Reading a minibinder interface, one step at a time

The starting design is a 91-residue minibinder, modeled against a hydroxymyristoyl-ACP dehydratase from Streptomyces.

Target: MSAASPLGATELIRSGPSGAATAFDVPDDDPSIAGHYPGFNLMPGVYLVEAVDRTVRQWAGPGNEVELAALDRCRFHSPVHPGERVFADVSVERSASGLLCSAAVVTNRGRVADIRLRYRRKESP

Starting design: MPTEEEVIEEAREVFKPVFKDGDLSFTLNGSSDEPSGPVKEYFAEHAYWFRRLLGIRVRIDSDEDLTEDEKLKDLIMLFPGLGEEVLKRLR

Predicted structure:
């Protein structure tokens, strides 16, 4: 049960040839988010990475499976708080080996994170 | 409750072995740059994130314009509870 992703449902906002965007709401009372020292707070960055990864996989669609190969950048400009709505705006670039994905993570307070993921095509055994 | 500065200062010493030329990166179950200390303990206790990151390279920031402290802050912001795990190493 608790081994499932702690990030709740995400909503597809848009999808096009070069990328996609999703949104989700940060729960007001999720105890896994509670942090109590400045700068190390309420929505951990891996939840934002999870949202970006879902956006990429949703963009790729069934039958076009990719495998996460690297987390190339995590820059967190400001914390994400309980009760906020978060948008993950992902640009996808194809390369010879897979996908290079750059994400801007935004709330009503502005850009809160930059995340870059690199994927390779899933290879058959 | 520790301050951000206290957590970052301790993290600098704990994560020193995975800084190479100012670049903070590591792999899980990798053969070369596997993390030690709090990062390894963190993933032992967080199976979902362990499963999601197994076998990939994690680079906190690929750009070279950031200080080591800024990179450590981003590492600690990335993983829930990692700051507390770092501080447990103080006994």
């Amino acid at each position: 049960m608790s081994a499932a992703s702690p990030l709740g449902a995400t909503e597809l906002i848009r999808s096009g040839p070069s990328g996609a965007a999703t949104a989700f709401d940060v729960p007001d009372d999720d105890p896994s988010i509670a942090g109590h020292y400045p700068g190390f707070n309420l929505m951990p960055g891996v939840y934002l990475v999870e949202a970006v990864d879902r956006t990429v996989r949703q963009w790729a669609g069934p039958g076009n499976e990719v495998e996460l190969a690297a987390l190339d950048r995590c820059r967190f400009h400001s914390p994400v708080h309980p009760g906020e709505r978060v948008f993950a705006d992902v640009s996808v670039e194809r390369s010879a080996s897979g996908l290079l994905c750059s994400a801007a993570v935004v709330t009503n307070r502005g850009r809160v994170a930059d995340i870059r993921l690199r994927y390779r095509r899933k290879e058959s055994p | 409750m520790p301050t951000e500065e206290e957590v970052i200062e301790e993290a600098r010493e704990v994560f020193k072995p995975v800084f190479k030329d100012g670049d903070l990166s590591f792999t899980l179950n990798g053969s070369s740059d596997e993390p030690s200390g709090p990062v390894k303990e963190y993933f032992a206790e967080h199976a979902y994130w362990f499963r999601r990151l197994l076998g990939i390279r994690v680079r906190i920031d690929s750009d070279e314009d950031l200080t080591e402290d800024e990179k450590l802050k981003d590492l600690i912001m990335l993983f829930p509870g990692l700051g507390e795990e770092v501080l447990k190493r103080l006994r």

The binder lays a short strand, R57 to R59, alongside the target's strand at L71, pairing backbone to backbone. Its third helix rests against target F40, G45, V46, R75 and F76, while its second reaches the target's N-terminus and E50. All structures and effects on binding here are computed estimates, untested by experiment. Each step modifies the working design, the best so far.

1. What happens with Y48→K and W49→F, both in the binder's second helix? The pair scores above the start and becomes the working design. Y48 lay along target A3 to P6 and hydrogen-bonded to E50, while W49 touched target P6, V46 and Y47. Both replacements only graze the target, but binder F50 now meets target V46. Less bulk may let this region settle, though neither substitution can be credited alone.

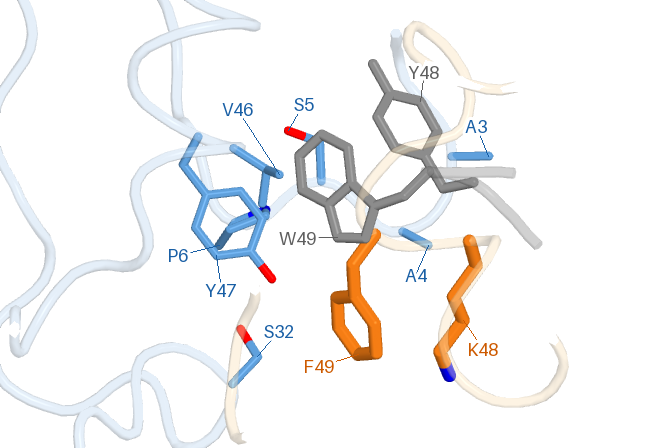
Y48→K and W49→F near target A4, P6, V46 and Y47, with old side chains gray, new ones orange and target residues blue. In every panel, a dashed line is a polar contact in that particular model; the text counts only contacts that most of the models share.

2. How does R52→E fare in the loop after that helix? It ranks far lower. The arginine formed a salt bridge with target D53 and touched E50. Glutamate loses the bridge and brings its negative charge close to target E50, so repulsion is a likely cause.

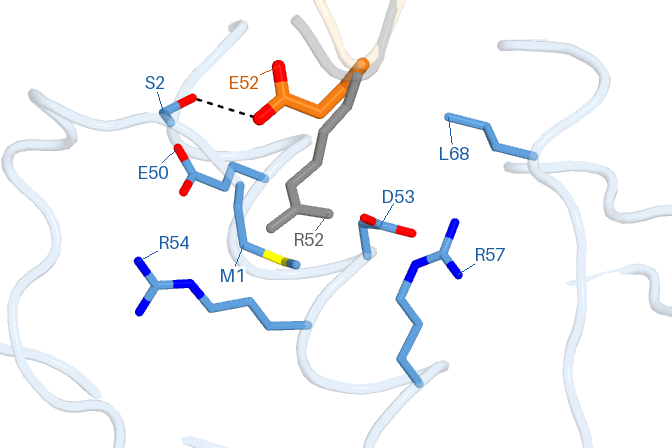
R52→E near target E50, D53, R54 and R57.

3. What about D74→N, in the third helix? The substitution is predicted to be neutral and is not kept. Asparagine gives up the salt bridge to target R75, yet still lies against R75 and F76 and hydrogen-bonds to the F76 backbone. The charge seems dispensable, although new backbone bonds along the target's strand may compensate.

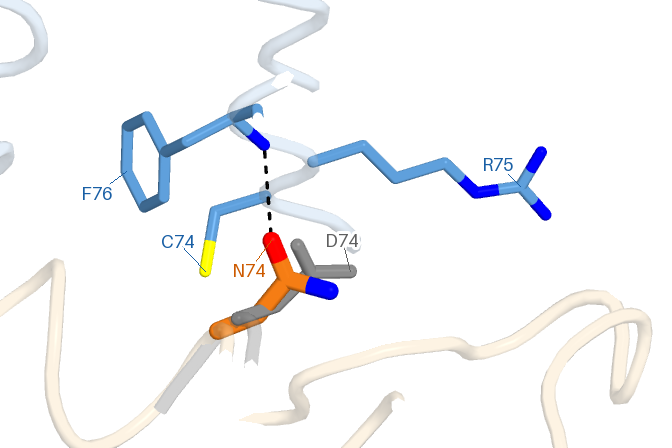
D74→N beside target C74, R75 and F76.

4. Does E84→Q, in the fourth helix, make a difference? The predicted effect is negative. Glutamate touched target H36, whereas glutamine finds no lasting partner. With the two so similar in size, the charge may be what holds that contact.

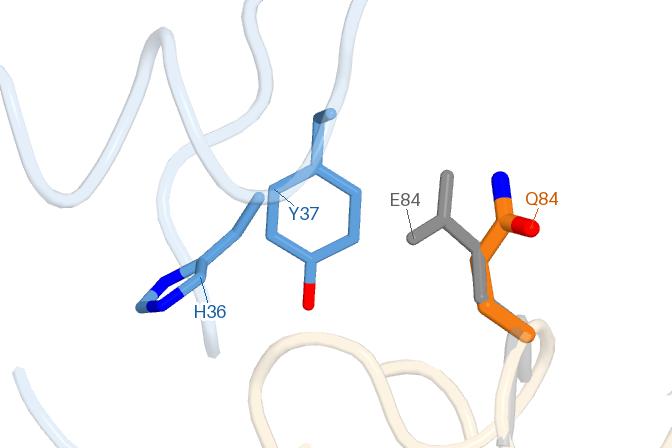
E84→Q near target H36 and Y37.

5. What if loop substitution I56→F is combined with D74→I? The pair scores far below the working design, and the binder can no longer be placed reliably. Phenylalanine may crowd the spot where I56 met target L68, A69 and A70, and isoleucine cannot make the side-chain hydrogen bond to target F76. Either could be responsible.

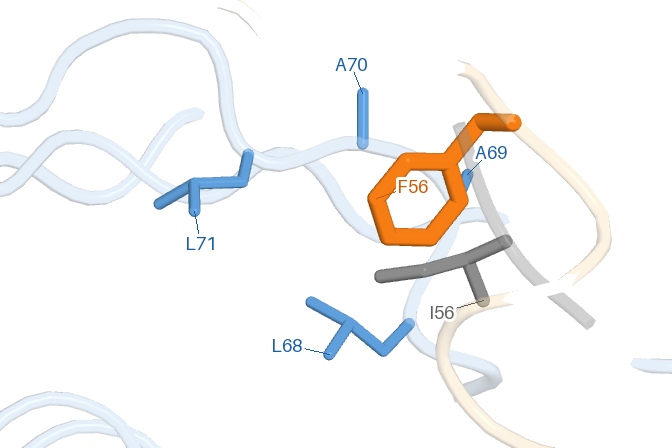
I56→F beside target L68, A69, A70 and L71.

6. How does I8→V do in the first helix? It is expected to hurt. Isoleucine only brushed target F40, and the shorter valine makes no consistent contact. Binder M77 also loses touch with target N41, but such small changes leave the outcome largely unexplained.

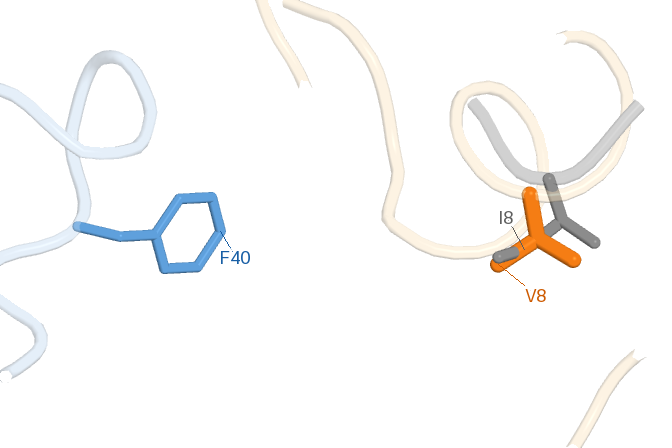
I8→V near target F40.

7. And V58→L, in the binder's strand? This ranks higher and is carried forward. Valine hardly reached target L71, while leucine sits against it, probably improving the hydrophobic fit beside the paired backbones. Binder D63 also gains a salt bridge with target R116.

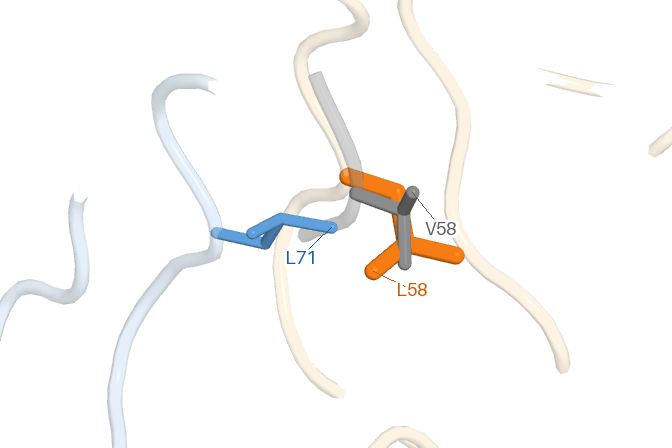
V58→L beside target L71.

8. What does I76→L do in the third helix? It scores about level with the working design, which stays as it is. Isoleucine touched target Y37, and leucine has no regular partner. That contact apparently contributes little.

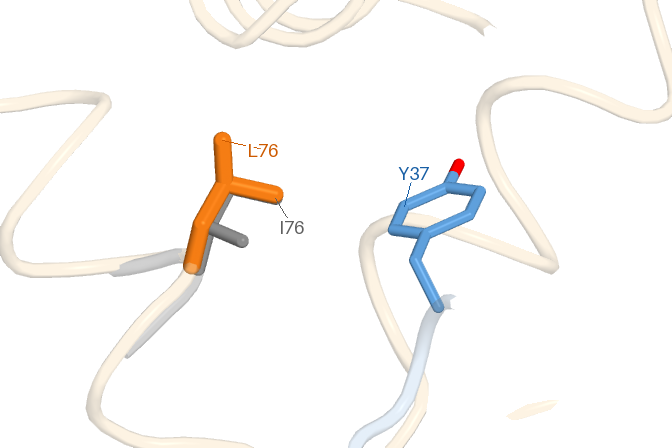
I76→L near target Y37.

9. How does position 52 respond to R52→L? The predicted effect is neutral, and arginine stays. Leucine loses the salt bridge to target D53, but nestles against V49, E50 and D53 and removes a positive charge near target R57. Together with step 2, this suggests that the site accepts nonpolar contact in place of the bridge, but not an acid.

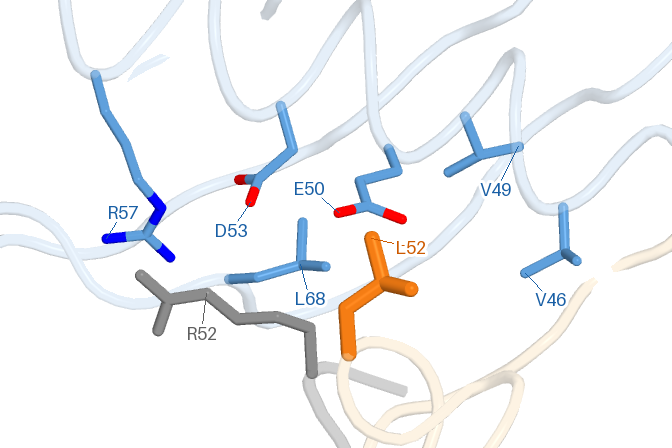
R52→L among target V46, V49, E50, D53 and R57.

10. What follows from R59→P in the strand? It is predicted to be strongly deleterious, leaving the binding arrangement uncertain. R59 made a backbone hydrogen bond with target L71 and a salt bridge with D72. Proline has neither a charge nor a backbone NH, and its ring probably distorts the strand pairing.

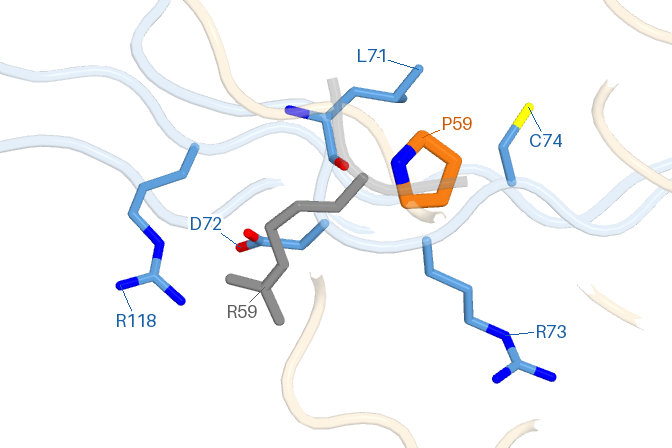
R59→P near target L71, D72, R73 and R118.

11. What if R52→L comes with E64→K, in the loop after the strand? The combination ranks far lower, with no dependable model of the complex. E64 formed a salt bridge with target R73, which lysine would be expected to repel. Since R52→L alone is neutral, suspicion falls on the lysine, by itself or in combination.

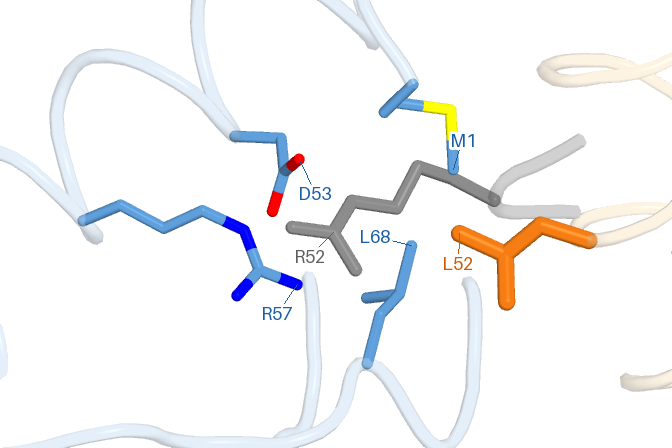
R52→L near target D53, R57 and L68.

12. And E64→K together with R57→L, in the strand? Again the design scores far below the working one, and its placement is unresolved. Binder R57 bonded to target A69 and L71 through its backbone, which leucine could also do. The charge reversal shared with step 11 is the likelier culprit, although it is never tested alone.

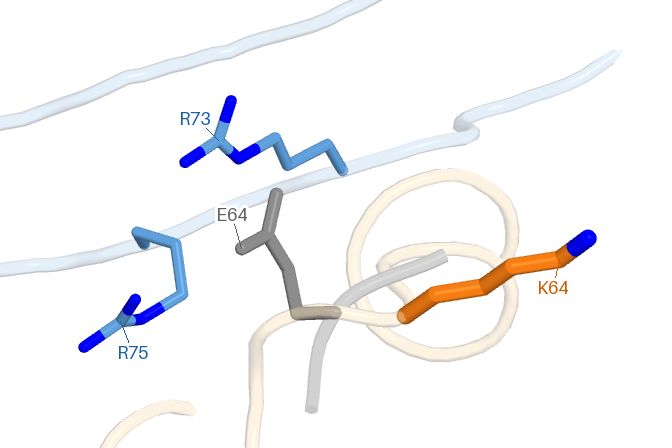
E64→K near target R73 and R75, with the variant laid onto the earlier design's pose.

13. How do I56→R and third-helix M77→F fare together? They are expected to hurt badly. The binder shifts, and arginine loses the hold that isoleucine had on target L68, A69 and A70. Phenylalanine keeps methionine's contacts with target L42, G45 and F76. A charge on a nonpolar patch looks the more likely problem, but the effects cannot be separated.

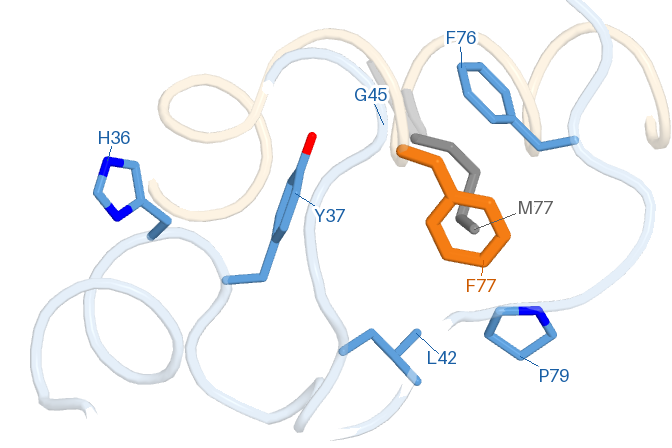
M77→F near target L42, G45 and F76.

14. What comes of D61→E, just past the strand? The predicted effect is strongly negative. Aspartate hydrogen-bonded to the backbone of target C74 and formed a salt bridge with R75. Glutamate loses both, merely skimming target D72 as the binder shifts. The charge is unchanged, so side-chain length appears to be critical.

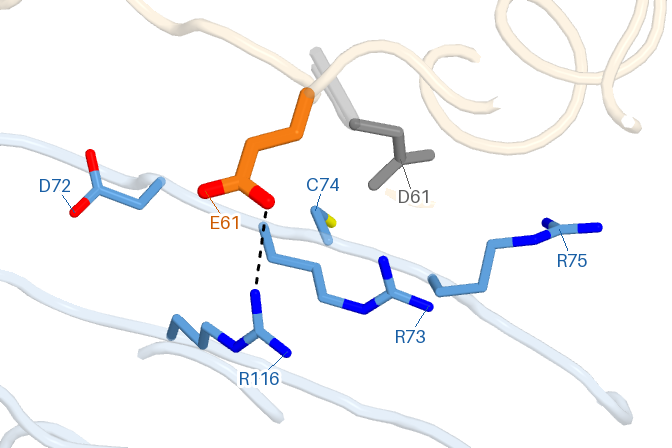
D61→E near target D72, C74 and R75.

15. What about L78→Y, at the end of the third helix? It ranks far lower, and the model finds no convincing fit. Leucine sat among target G45, V46 and F76, with backbone hydrogen bonds to G45 and V46. Tyrosine is probably too bulky or too polar for this space.

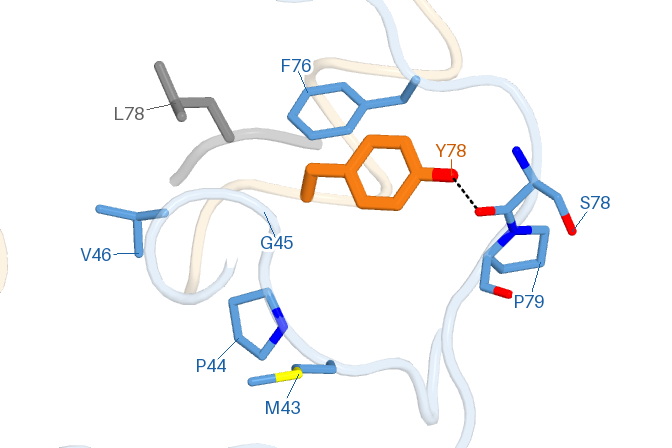
L78→Y near target G45, V46 and F76.

16. Does L66→V, in the loop before the third helix, change anything? It is predicted to be beneficial and joins the working design. Valine rests against target R75, as leucine did. Elsewhere, binder R52 trades contact with target R57 for a closer fit to D53, and binder E64 eases away from target R73. These adjustments do not clearly explain the gain.

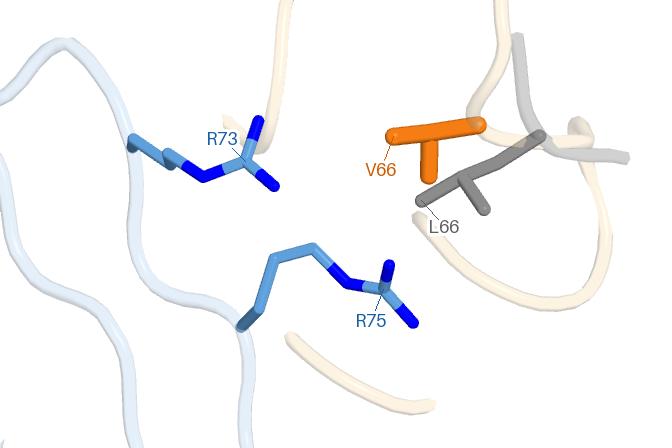
L66→V beside target R73 and R75.

17. How does I56→L do alongside M77→I? The pair scores far below the working design. Leucine keeps the contacts with target L68 to A70, but binder R57 loses its backbone bond to A69. At position 77, isoleucine touches target L42 instead of F40, and binder E4 also leaves F40. Branching may matter at either position, but neither substitution is isolated.

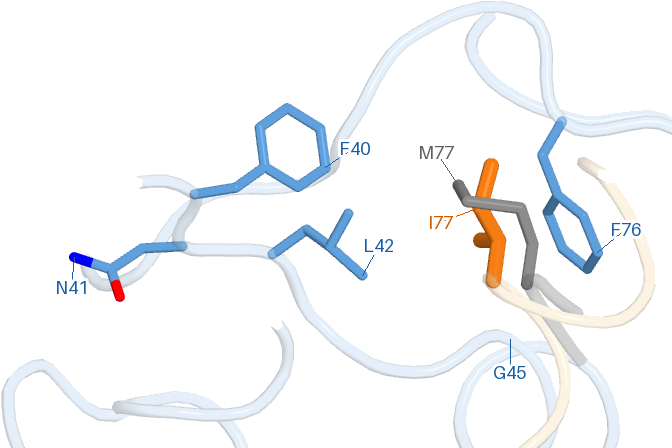
M77→I near target F40, L42, G45 and F76.

18. What does R59→T do to the strand? It is predicted to be deleterious. Threonine keeps the backbone bond to target L71 and adds one to R73, but loses the salt bridge to D72. Binder R57 and D61 also lose their hydrogen bonds to target A69 and C74. Preserving the backbone may explain why it costs less than proline.

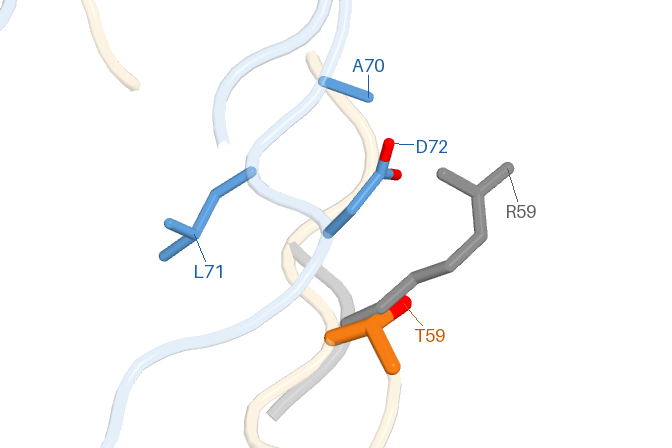
R59→T beside target A70, L71 and D72.

19. What happens with P80→N, in the loop after the third helix? It ranks far lower, with no trustworthy position for the binder. Proline lay against target P44. The flexible, polar asparagine may both weaken that contact and loosen the turn following binder L78.

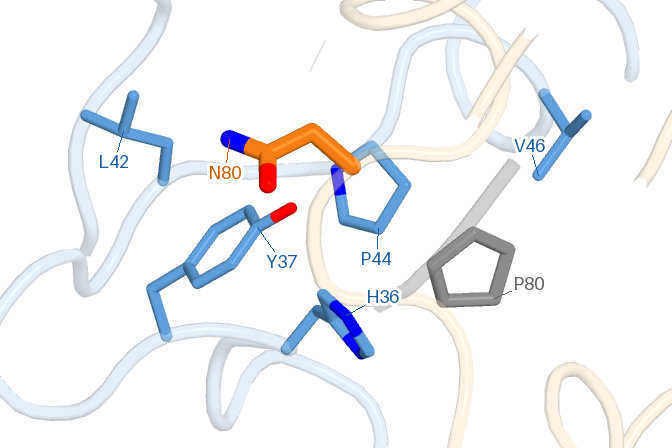
P80→N near target L42, P44 and V46.

The best design overall comes from step 16 and carries Y48→K, W49→F, V58→L and L66→V. It ranks far higher than the start, and its interface is predicted with confidence.

Final design: MPTEEEVIEEAREVFKPVFKDGDLSFTLNGSSDEPSGPVKEYFAEHAKFFRRLLGIRLRIDSDEDVTEDEKLKDLIMLFPGLGEEVLKRLR

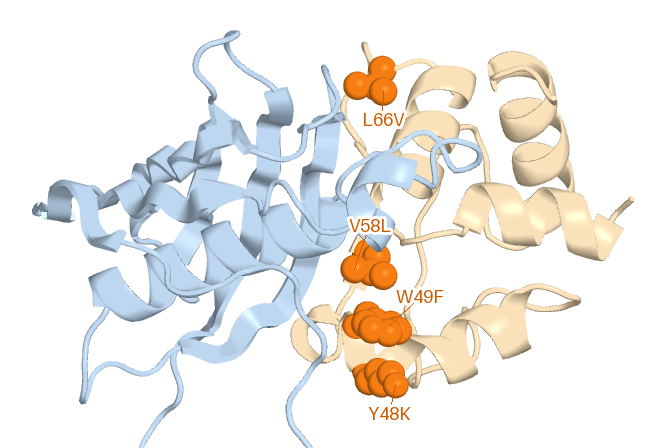
The final complex, with the target pale blue, the binder pale orange and side chains that differ from the start as orange spheres.

The predictions favor a binder that pairs its strand, positions 57 to 59, with target A69 and L71. Leucine suits 58, against target L71, and arginine suits 59, facing target D72, where threonine ranks lower and proline far lower. Isoleucine at 56 covers target L68 to A70, and every replacement ranks far lower, though always with a second substitution.

Around target C74 and R75, the models prefer a short aspartate at binder 61 and valine at 66, and accept aspartate or asparagine at 74. Lysine at 64, near target R73, is best avoided on the evidence of paired substitutions. Binder 52 takes arginine or leucine, but not glutamate, beside target E50 and D53.

On the surface formed by target F40, P44, G45, V46 and F76, the favored binder residues are nonpolar M77, L78 and P80, with tyrosine at 78 and asparagine at 80 strongly disfavored. At the edges, the predictions favor keeping binder I8 and E84, and taking K48 and F49 together in place of the larger aromatics.